The target is an Arc family DNA-binding protein from Stenotrophomonas.

Target sequence: MAKKTETRPATASINPFGLRMQPELRERLEASAALSGRSLNAEIVQRLEASFGHNKRTAFELLRRTIEVVTSTEASLQRMRSDIESYQSGDKAPLAWLTAPGQPQEDKKVLDAARQVLDLIEKDLVKARSFVPVLIEATKSGGPVPEEIYSFLAQA

Starting minibinder: MSKKTYTKIYDILLDFYKIDPKSISKKEAKEIKKKLKKMVKKNGPPSAMSIFVDYIIKKRKLNK

Modelled complex:
């Protein structure tokens, strides 16, 4: 009594639709199906289903990387904002990531530059955060991940 | 940080130190941005910016 394989009903029980493909791709699929002992239809369906599983794993890895970027950026911004507050409240702590000993420093110029830097980093953070729900959904569904996310993570 | 953000921060720092962008060769600018990117990936933005500030001051000898 064997079983374990019914996500694939007989083709007569499912309405077909047409799929055009290049002849060499069809030949590759036919050869692969012959080697595996499956029909052409079964070979194609298996490859399409595997693609969704691969997409889920890929989306999960991108989600993990995105969360790492979000978390590390949030920590950096918190520290940088605290540094600005310390700089404004007194003369004890120079703003080390922007100023250097022995260089002229007007407080207004320092604060303006520091806020411009924070604004730029915060815009990147907002963008990275916006990717999280998209990646959660792709991890669940196996749906495609927008190219913008790949581009962002490659540069980050 | 995106590449666009690195470039904008680089420009802000040059302006802050009154360094003419044209006084920096394309080779030197590329090296500085590459170092910034590596350090941001490894240590986060504040550490990378401190290294950038040190590099600019040392390279330009602004106190000289």
């Amino acid at each position: 009594m064997a079983k374990k394989t019914e996500t694939r009903p007989a083709t007569a029980s499912i309405n077909p639709f047409g799929l055009r493909m290049q002849p060499e791709l069809r030949e590759r699929l036919e050869a692969s199906a012959a080697l595996s002992g499956r029909s052409l239809n079964a070979e194609i369906v298996q490859r399409l289903e595997a693609s969704f599983g691969h997409n889920k794993r890929t989306a999960f890895e991108l989600l993990r990387r995105t969360i790492e970027v979000v978390t590390s950026t949030e920590a950096s911004l918190q520290r940088m904002r605290s540094d600005i507050e310390s700089y404004q409240s007194g003369d004890k702590a120079p703003l080390a990531w922007l100023t250097a000993p022995g260089q002229p420093q007007e407080d207004k110029k320092v604060l303006d530059a520091a806020r411009q830097v924070l604004d730029l980093i915060e815009k990147d953070l907002v963008k990275a955060r916006s990717f999280v729900p998209v990646l959660i959904e792709a991890t669940k569904s196996g749906g495609p991940v927008p190219e913008e996310i790949y581009s962002f993570l490659a540069q980050a | 940080m995106s590449k666009k953000t690195y470039t904008k921060i680089y420009d802000i720092l040059l302006d802050f130190y009154k360094i003419d962008p044209k006084s920096i060769s394309k080779k030197e600018a590329k090296e500085i941005k590459k170092k910034l990117k590596k350090m941001v990936k490894k240590n986060g933005p504040p550490s990378a910016m401190s290294i950038f500030v040190d590099y600019i001051i040392k390279k330009r000898k602004l106190n000289k």

All structures and binding effects described here are model predictions, and experiments might show something different.

## Candidate 1: S2T

S2T is predicted to be beneficial. In the binder's opening loop, Ser2 makes a backbone hydrogen bond to target Asp124. Threonine keeps that bond and also packs against target Asp124, Phe152 and Gln155, probably helped by its extra methyl group. Elsewhere, binder Ser50 gains a hydrogen bond to the backbone of target Trp97. This candidate becomes the reference, the best design so far and the basis for further swaps.

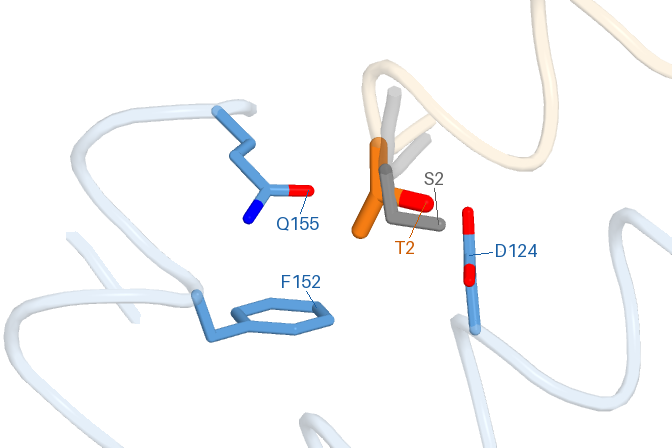
S2T beside target Asp124, Phe152 and Gln155, with the old side chain in gray, the new one in orange and target residues in blue. These views use one predicted model apiece and draw its polar contacts as dashes; a bond that most other predictions lack is treated as absent in the text.

## Candidate 2: T2K/Y10F/F16Y

The predicted effect of T2K/Y10F/F16Y is strongly negative. In the reference's first helix, Phe16 nestles among target Leu98, Gln105, Lys109, Val110 and Ala113, while Tyr10 has no lasting contact. A new hydroxyl may sit badly in that largely nonpolar patch, or lysine may spoil the packing of binder Thr2. The model cannot place this candidate reliably, so the cause stays open and the swaps are dropped.

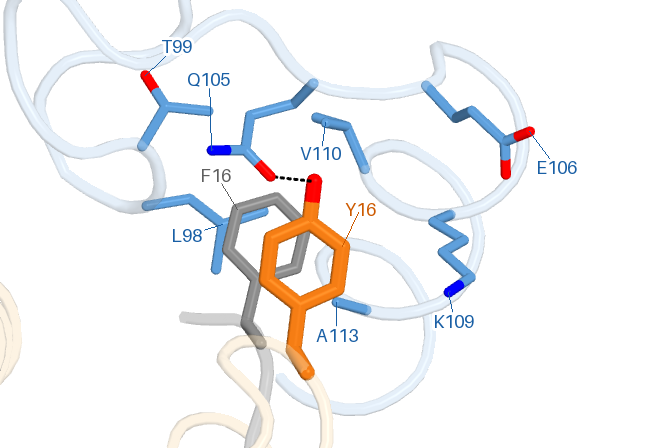
F16Y among target residues including Leu98, Gln105, Lys109, Val110 and Ala113.

## Candidate 3: K8H

K8H is predicted to be severely damaging. Lys8, on the binder's first helix, lies against target Leu120, and with histidine no dependable bound arrangement emerges. Lysine can lay its flexible carbon chain along a leucine while leaving its charge in water, which a short, polar ring may be unable to copy. Lys8 stays.

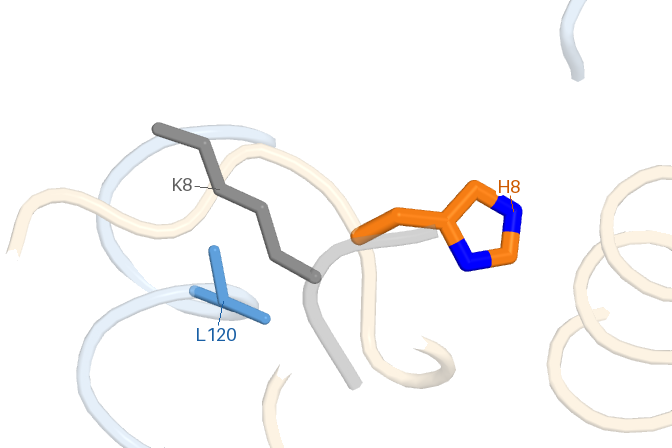
K8H next to target Leu120.

## Candidate 4: M49F

With M49F, predicted affinity is lower. Met49, on the binder's third helix, touches target Trp97 and Val117. Phenylalanine keeps both and reaches target Met80 and Ile121 too, but binder Pro45 loses its own contact with Ile121. The rigid ring may crowd a space that flexible methionine fits comfortably, so touching more residues need not help. The reference keeps Met49.

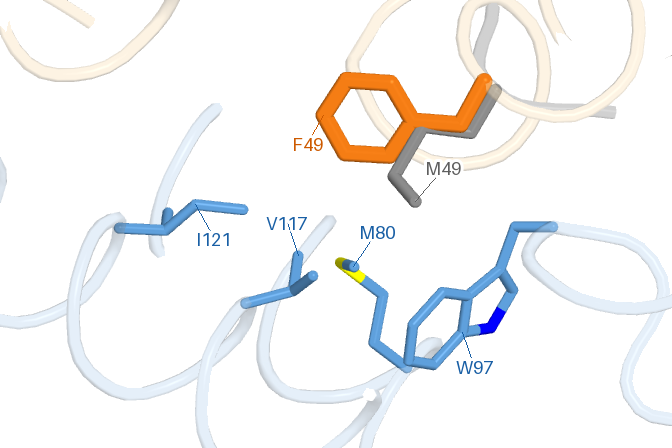
M49F with target Met80, Trp97, Val117 and Ile121.

## Candidate 5: K18M

K18M is predicted to be neutral. Binder Lys18 sits in a loop near target Lys109, putting two positive charges close together. Methionine removes that pairing but only grazes Lys109. Perhaps water already screens the repulsion, leaving little to gain. The swap is not kept.

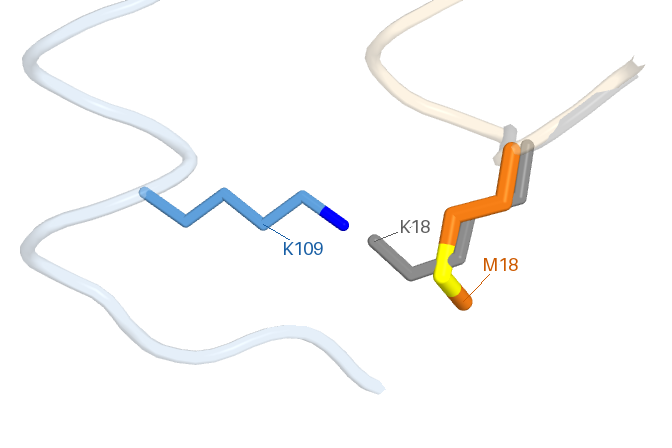
K18M near target Lys109.

## Candidate 6: K8Y

The calculation strongly disfavors K8Y. Where binder Lys8 rests on target Leu120, tyrosine offers a larger ring than histidine, yet again the binder finds no convincing position. Extra surface apparently cannot replace lysine's flexibility or charge, and the reference stands.

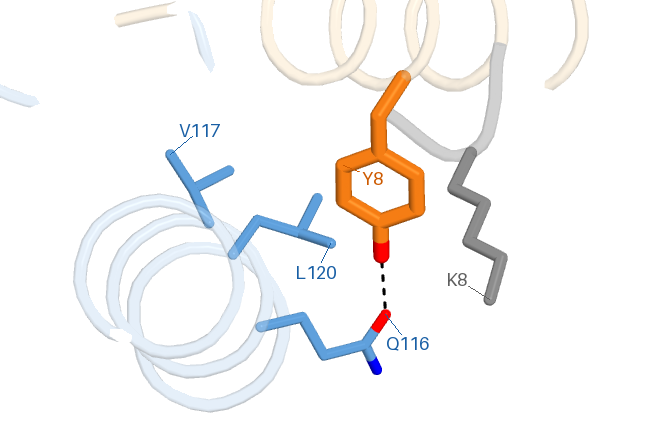
K8Y with target Gln116, Val117 and Leu120.

## Candidate 7: K8F

K8F is predicted to be highly deleterious and is discarded. Phenylalanine might seem a natural partner for target Leu120, but the modelled complex is too uncertain to interpret. Tyrosine's hydroxyl is therefore unlikely to be the whole problem. All three rings tried at binder position 8 give up a slender, charged chain, which is the more plausible common cause.

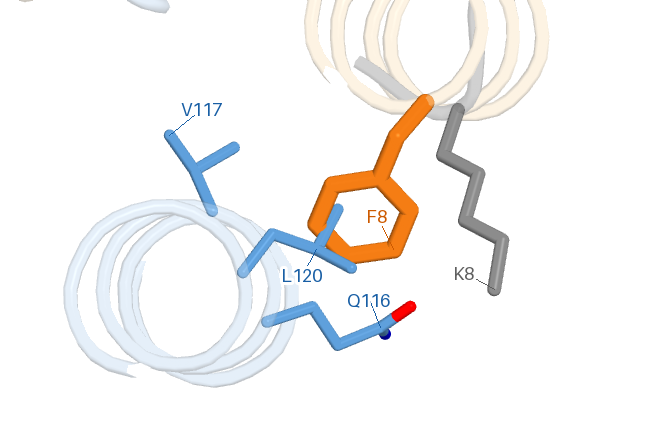
K8F laid onto the earlier design's pose, beside target Gln116, Val117 and Leu120.

## Candidate 8: Y17H

Predicted affinity is higher with Y17H. At the end of the binder's first helix, Tyr17 hydrogen-bonds to the backbone of target Leu98 and Ala100. Histidine retains the Leu98 bond and packs against target Thr99 and Ala100, suggesting that a smaller polar ring fits this loop more closely.

Binder Leu13, Phe16 and Pro46 also pick up contacts with target Leu98, Thr99 and Ser76, respectively. In exchange, binder Thr2 leaves target Gln155, and binder Ser50 loses its bonds to the target backbone at Ala96 and Trp97. This is the new reference.

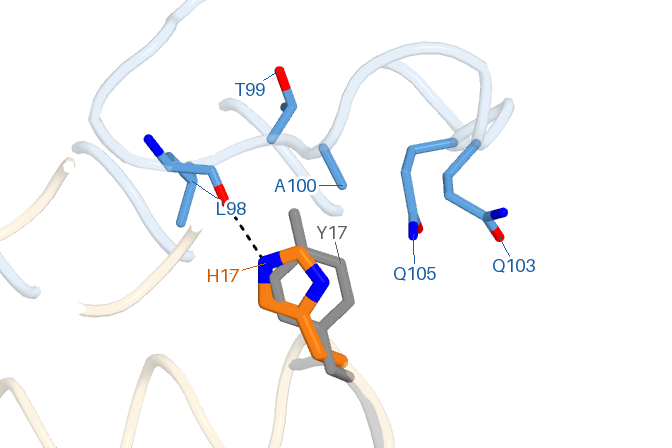
Y17H alongside target Leu98, Thr99, Ala100, Gln103 and Gln105.

## Candidate 9: K8L/I9V/S50D

K8L/I9V/S50D has a large negative predicted effect and is set aside. With no trustworthy complex, the old contacts are the only guide. The swaps replace the sensitive binder Lys8, shorten Ile9 where it meets target Val117 and Ile121, and put a charge where Ser50 brushes target Ala96 and Trp97. Any of these could contribute.

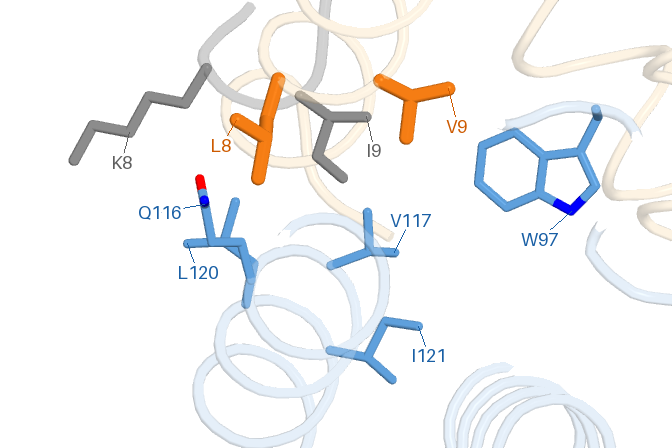
I9V and K8L with target Trp97, Gln116, Val117, Leu120 and Ile121.

## Candidate 10: S47D/I51K/I57V

S47D/I51K/I57V is predicted to be advantageous. All three swaps lie on the binder's third helix. Ser47 has no stable partner, whereas aspartate forms a salt bridge with target Arg79. Position 51 stays out of steady contact, so lysine may simply suit an exposed site. Binder Ile57 packs against target Ala100, while the shorter valine only skims Ala100 and Pro101. The salt bridge is the most visible change, but its share cannot be separated here. All three swaps enter the reference.

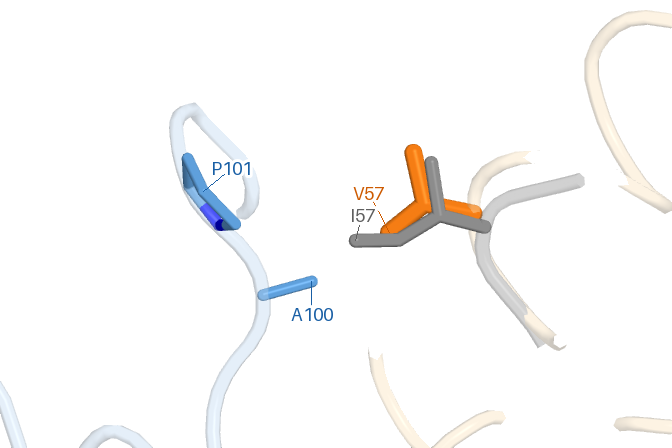
I57V beside target Ala100 and Pro101.

## Candidate 11: K37F

K37F leaves predicted affinity essentially unchanged. On the binder's second helix, Lys37 lightly touches target Ala154 and Gln155. Phenylalanine settles more fully against Gln155, but binder Lys3 loses its backbone hydrogen bond to that residue. The two changes may cancel, and Lys37 remains.

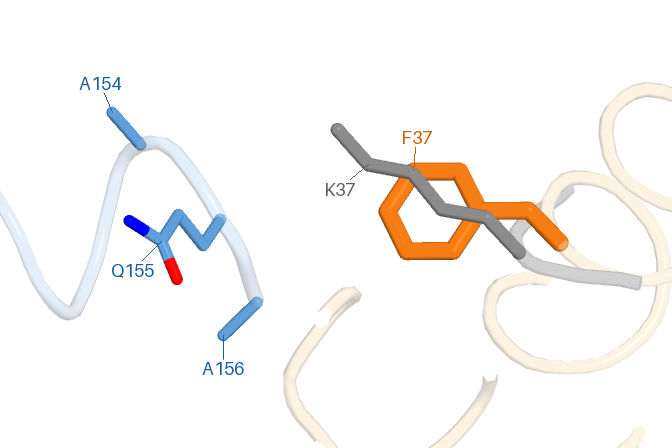
K37F near target Ala154, Gln155 and Ala156.

## Candidate 12: I12M/L13M/V53E

I12M/L13M/V53E is heavily disfavored by the calculation, which finds no reliable way to seat the binder. In the reference, Ile12 meets target Gln116 and Val117, Leu13 meets target Leu98, and Val53 covers target Leu98 and Ala100. Burying a glutamate against those nonpolar side chains could be costly, though the methionines may also matter. None of the swaps is retained.

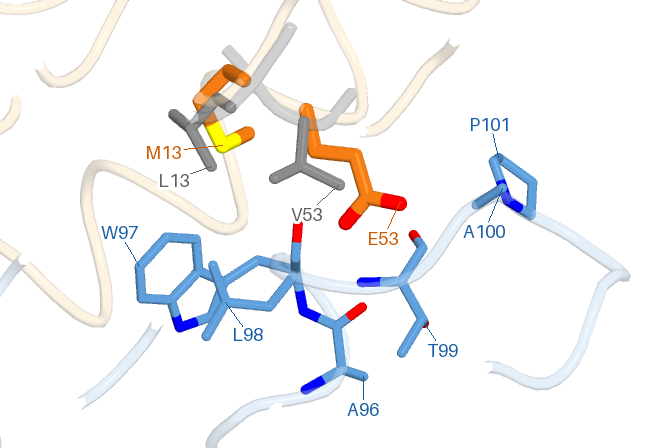
V53E and L13M with the target stretch from Ala96 to Pro101.

## Candidate 13: T2I/L13Y/G44L

For T2I/L13Y/G44L, the predicted effect is negative. Binder Ile2 gives up threonine's hydrogen bonds to target Asp124 and its packing there and on Phe152. Binder Tyr13 keeps leucine's contact with target Leu98 and adds a bond to the Trp97 backbone. In a binder loop, Leu44 loses glycine's faint touch on target Ser76.

The whole binder shifts. Its Ile9, Ile12 and Met39 gain contacts, while its Met1, His17 and Pro45 part from target Ile121, Ala100 and Ser76, respectively. The new interactions apparently fail to repay the lost ones, and the reference is unchanged.

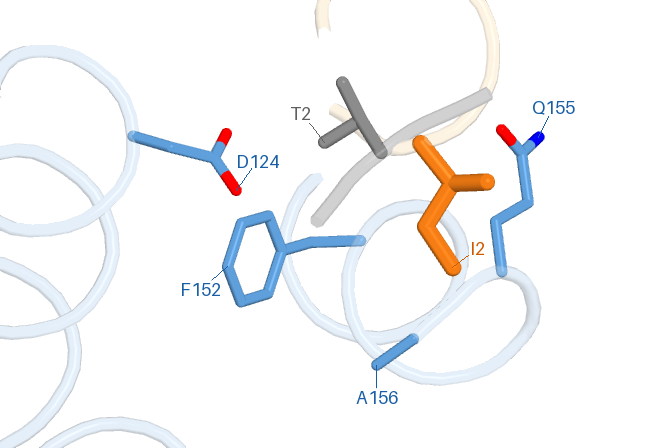
T2I with target Asp124, Phe152, Gln155 and Ala156.

## Candidate 14: L13N/F16L/K41I

Predicted affinity is far lower with L13N/F16L/K41I, and the set is rejected. Binder Leu13 and Phe16 both cover target Leu98 in the reference, while Lys41 on the second helix rests against target Ala156. Polar asparagine seems a poor partner for Leu98, but without a credible bound structure no single swap can be blamed.

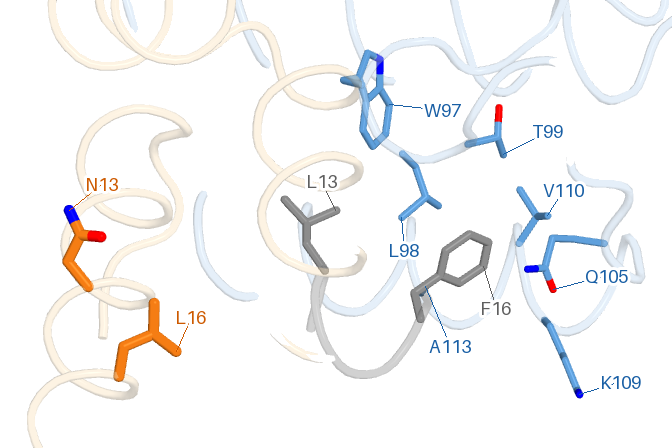
F16L and L13N laid onto the earlier design's pose, with target residues including Trp97, Leu98, Val110 and Ala113.

## Candidate 15: L13V/F16L/P45I

The calculation favors L13V/F16L/P45I. Binder Val13 retains only a light touch on target Leu98. Binder Leu16 keeps phenylalanine's contacts with target Leu98, Gln105 and Val110, trades Thr99 and Ala113 for Lys109, and adds a backbone hydrogen bond to Gln105. On the third helix, Ile45 preserves proline's packing against target Ser76 and Ile121, reaches Met80 and makes a backbone hydrogen bond to Ser76. Unlike proline, isoleucine has a backbone NH, which may allow that bond.

Binder Ile12 now touches target Ala113, and binder His17 and Lys37 bond to target Gln105 and the Ala154 backbone, respectively. Binder Thr2 loses a bond to target Asp124, and binder His17 and Lys41 lose some packing. The trio becomes the reference, showing that F16L can be accommodated without revealing which swap drives the gain.

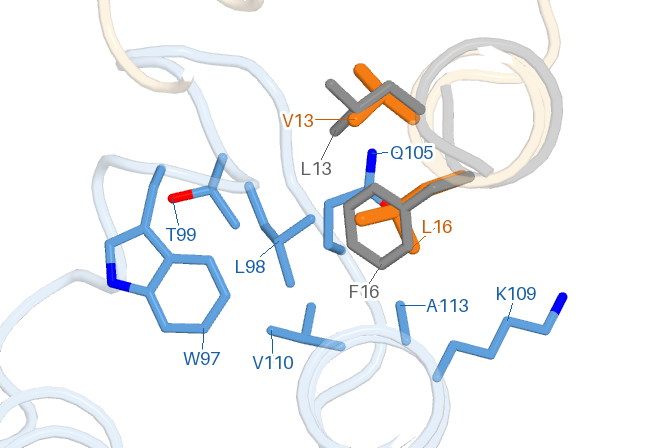
F16L and L13V among target residues including Leu98, Gln105, Lys109 and Val110.

## Candidate 16: D47S

D47S is predicted to be tolerated, with no clear gain or loss. The salt bridge from binder Asp47 to target Arg79 becomes a hydrogen bond from serine. A neutral polar partner seems sufficient here, which cautions against crediting the salt bridge alone for candidate 10. The reference retains Asp47.

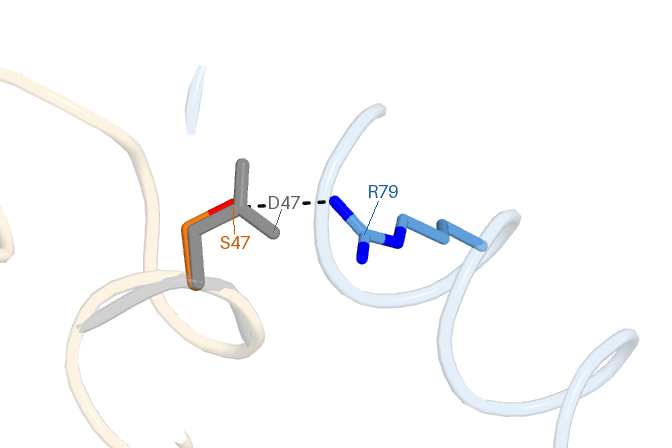
D47S next to target Arg79.

## Candidate 17: I12M

The predicted effect of I12M is about neutral. Methionine keeps binder Ile12's contacts with target Ala113 and Val117 and adds Gln116. Possibly offsetting this, binder Ile9 loses target Ile121 and binder Leu16 loses target Val110. The result points toward L13M or V53E as the trouble in candidate 12, although the surrounding sequence has since changed. Ile12 stays.

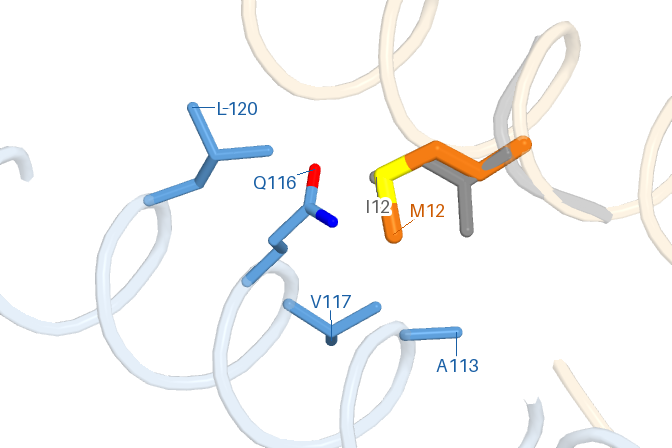
I12M with target Ala113, Gln116, Val117 and Leu120.

## What this target wants

The best design is candidate 15, which carries S2T/L13V/F16L/Y17H/P45I/S47D/I51K/I57V relative to the start. The calculation strongly favors it over the starting minibinder and models its interface with confidence.

Final sequence: MTKKTYTKIYDIVLDLHKIDPKSISKKEAKEIKKKLKKMVKKNGIPDAMSKFVDYIVKKRKLNK

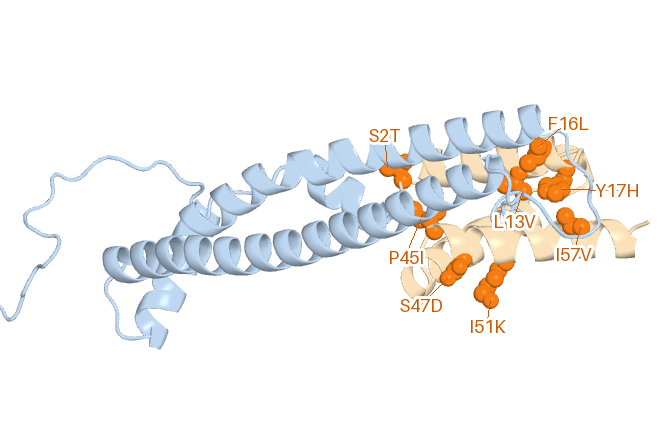
The whole final complex, with the target in pale blue, the binder in pale orange and side chains that differ from the start as orange spheres.

The predictions favor a largely nonpolar interface built from the binder's first and third helices. On the first, Ile9, Ile12 and Leu16 cover target Ile121, Val117, Ala113, Val110 and Leu98, with a flexible lysine at position 8 lying along target Leu120. On the third, Ile45, Pro46 and Met49 gather around target Met80 and Trp97, while Val53 meets target Leu98 through Ala100. Aliphatic side chains of modest size suit these sites.

Around that core, the predictions favor compact polar residues: threonines at binder positions 2 and 5 for target Asp124, histidine at 17 for the target's Leu98 backbone and Gln105, and serine at 50 for its Ala96 and Trp97 backbone. Either aspartate or serine at 47 serves target Arg79. Binder Lys3, Lys37 and Lys41 add hydrogen bonds at the target's C-terminal end.

The clearest things to avoid, according to the predictions, are aromatic rings at binder position 8 and phenylalanine at 49. Replacing Thr2 with lysine or isoleucine, putting asparagine or tyrosine at 13, and adding negative charge at 50 or 53 also look risky, though those swaps appear only in combination with others.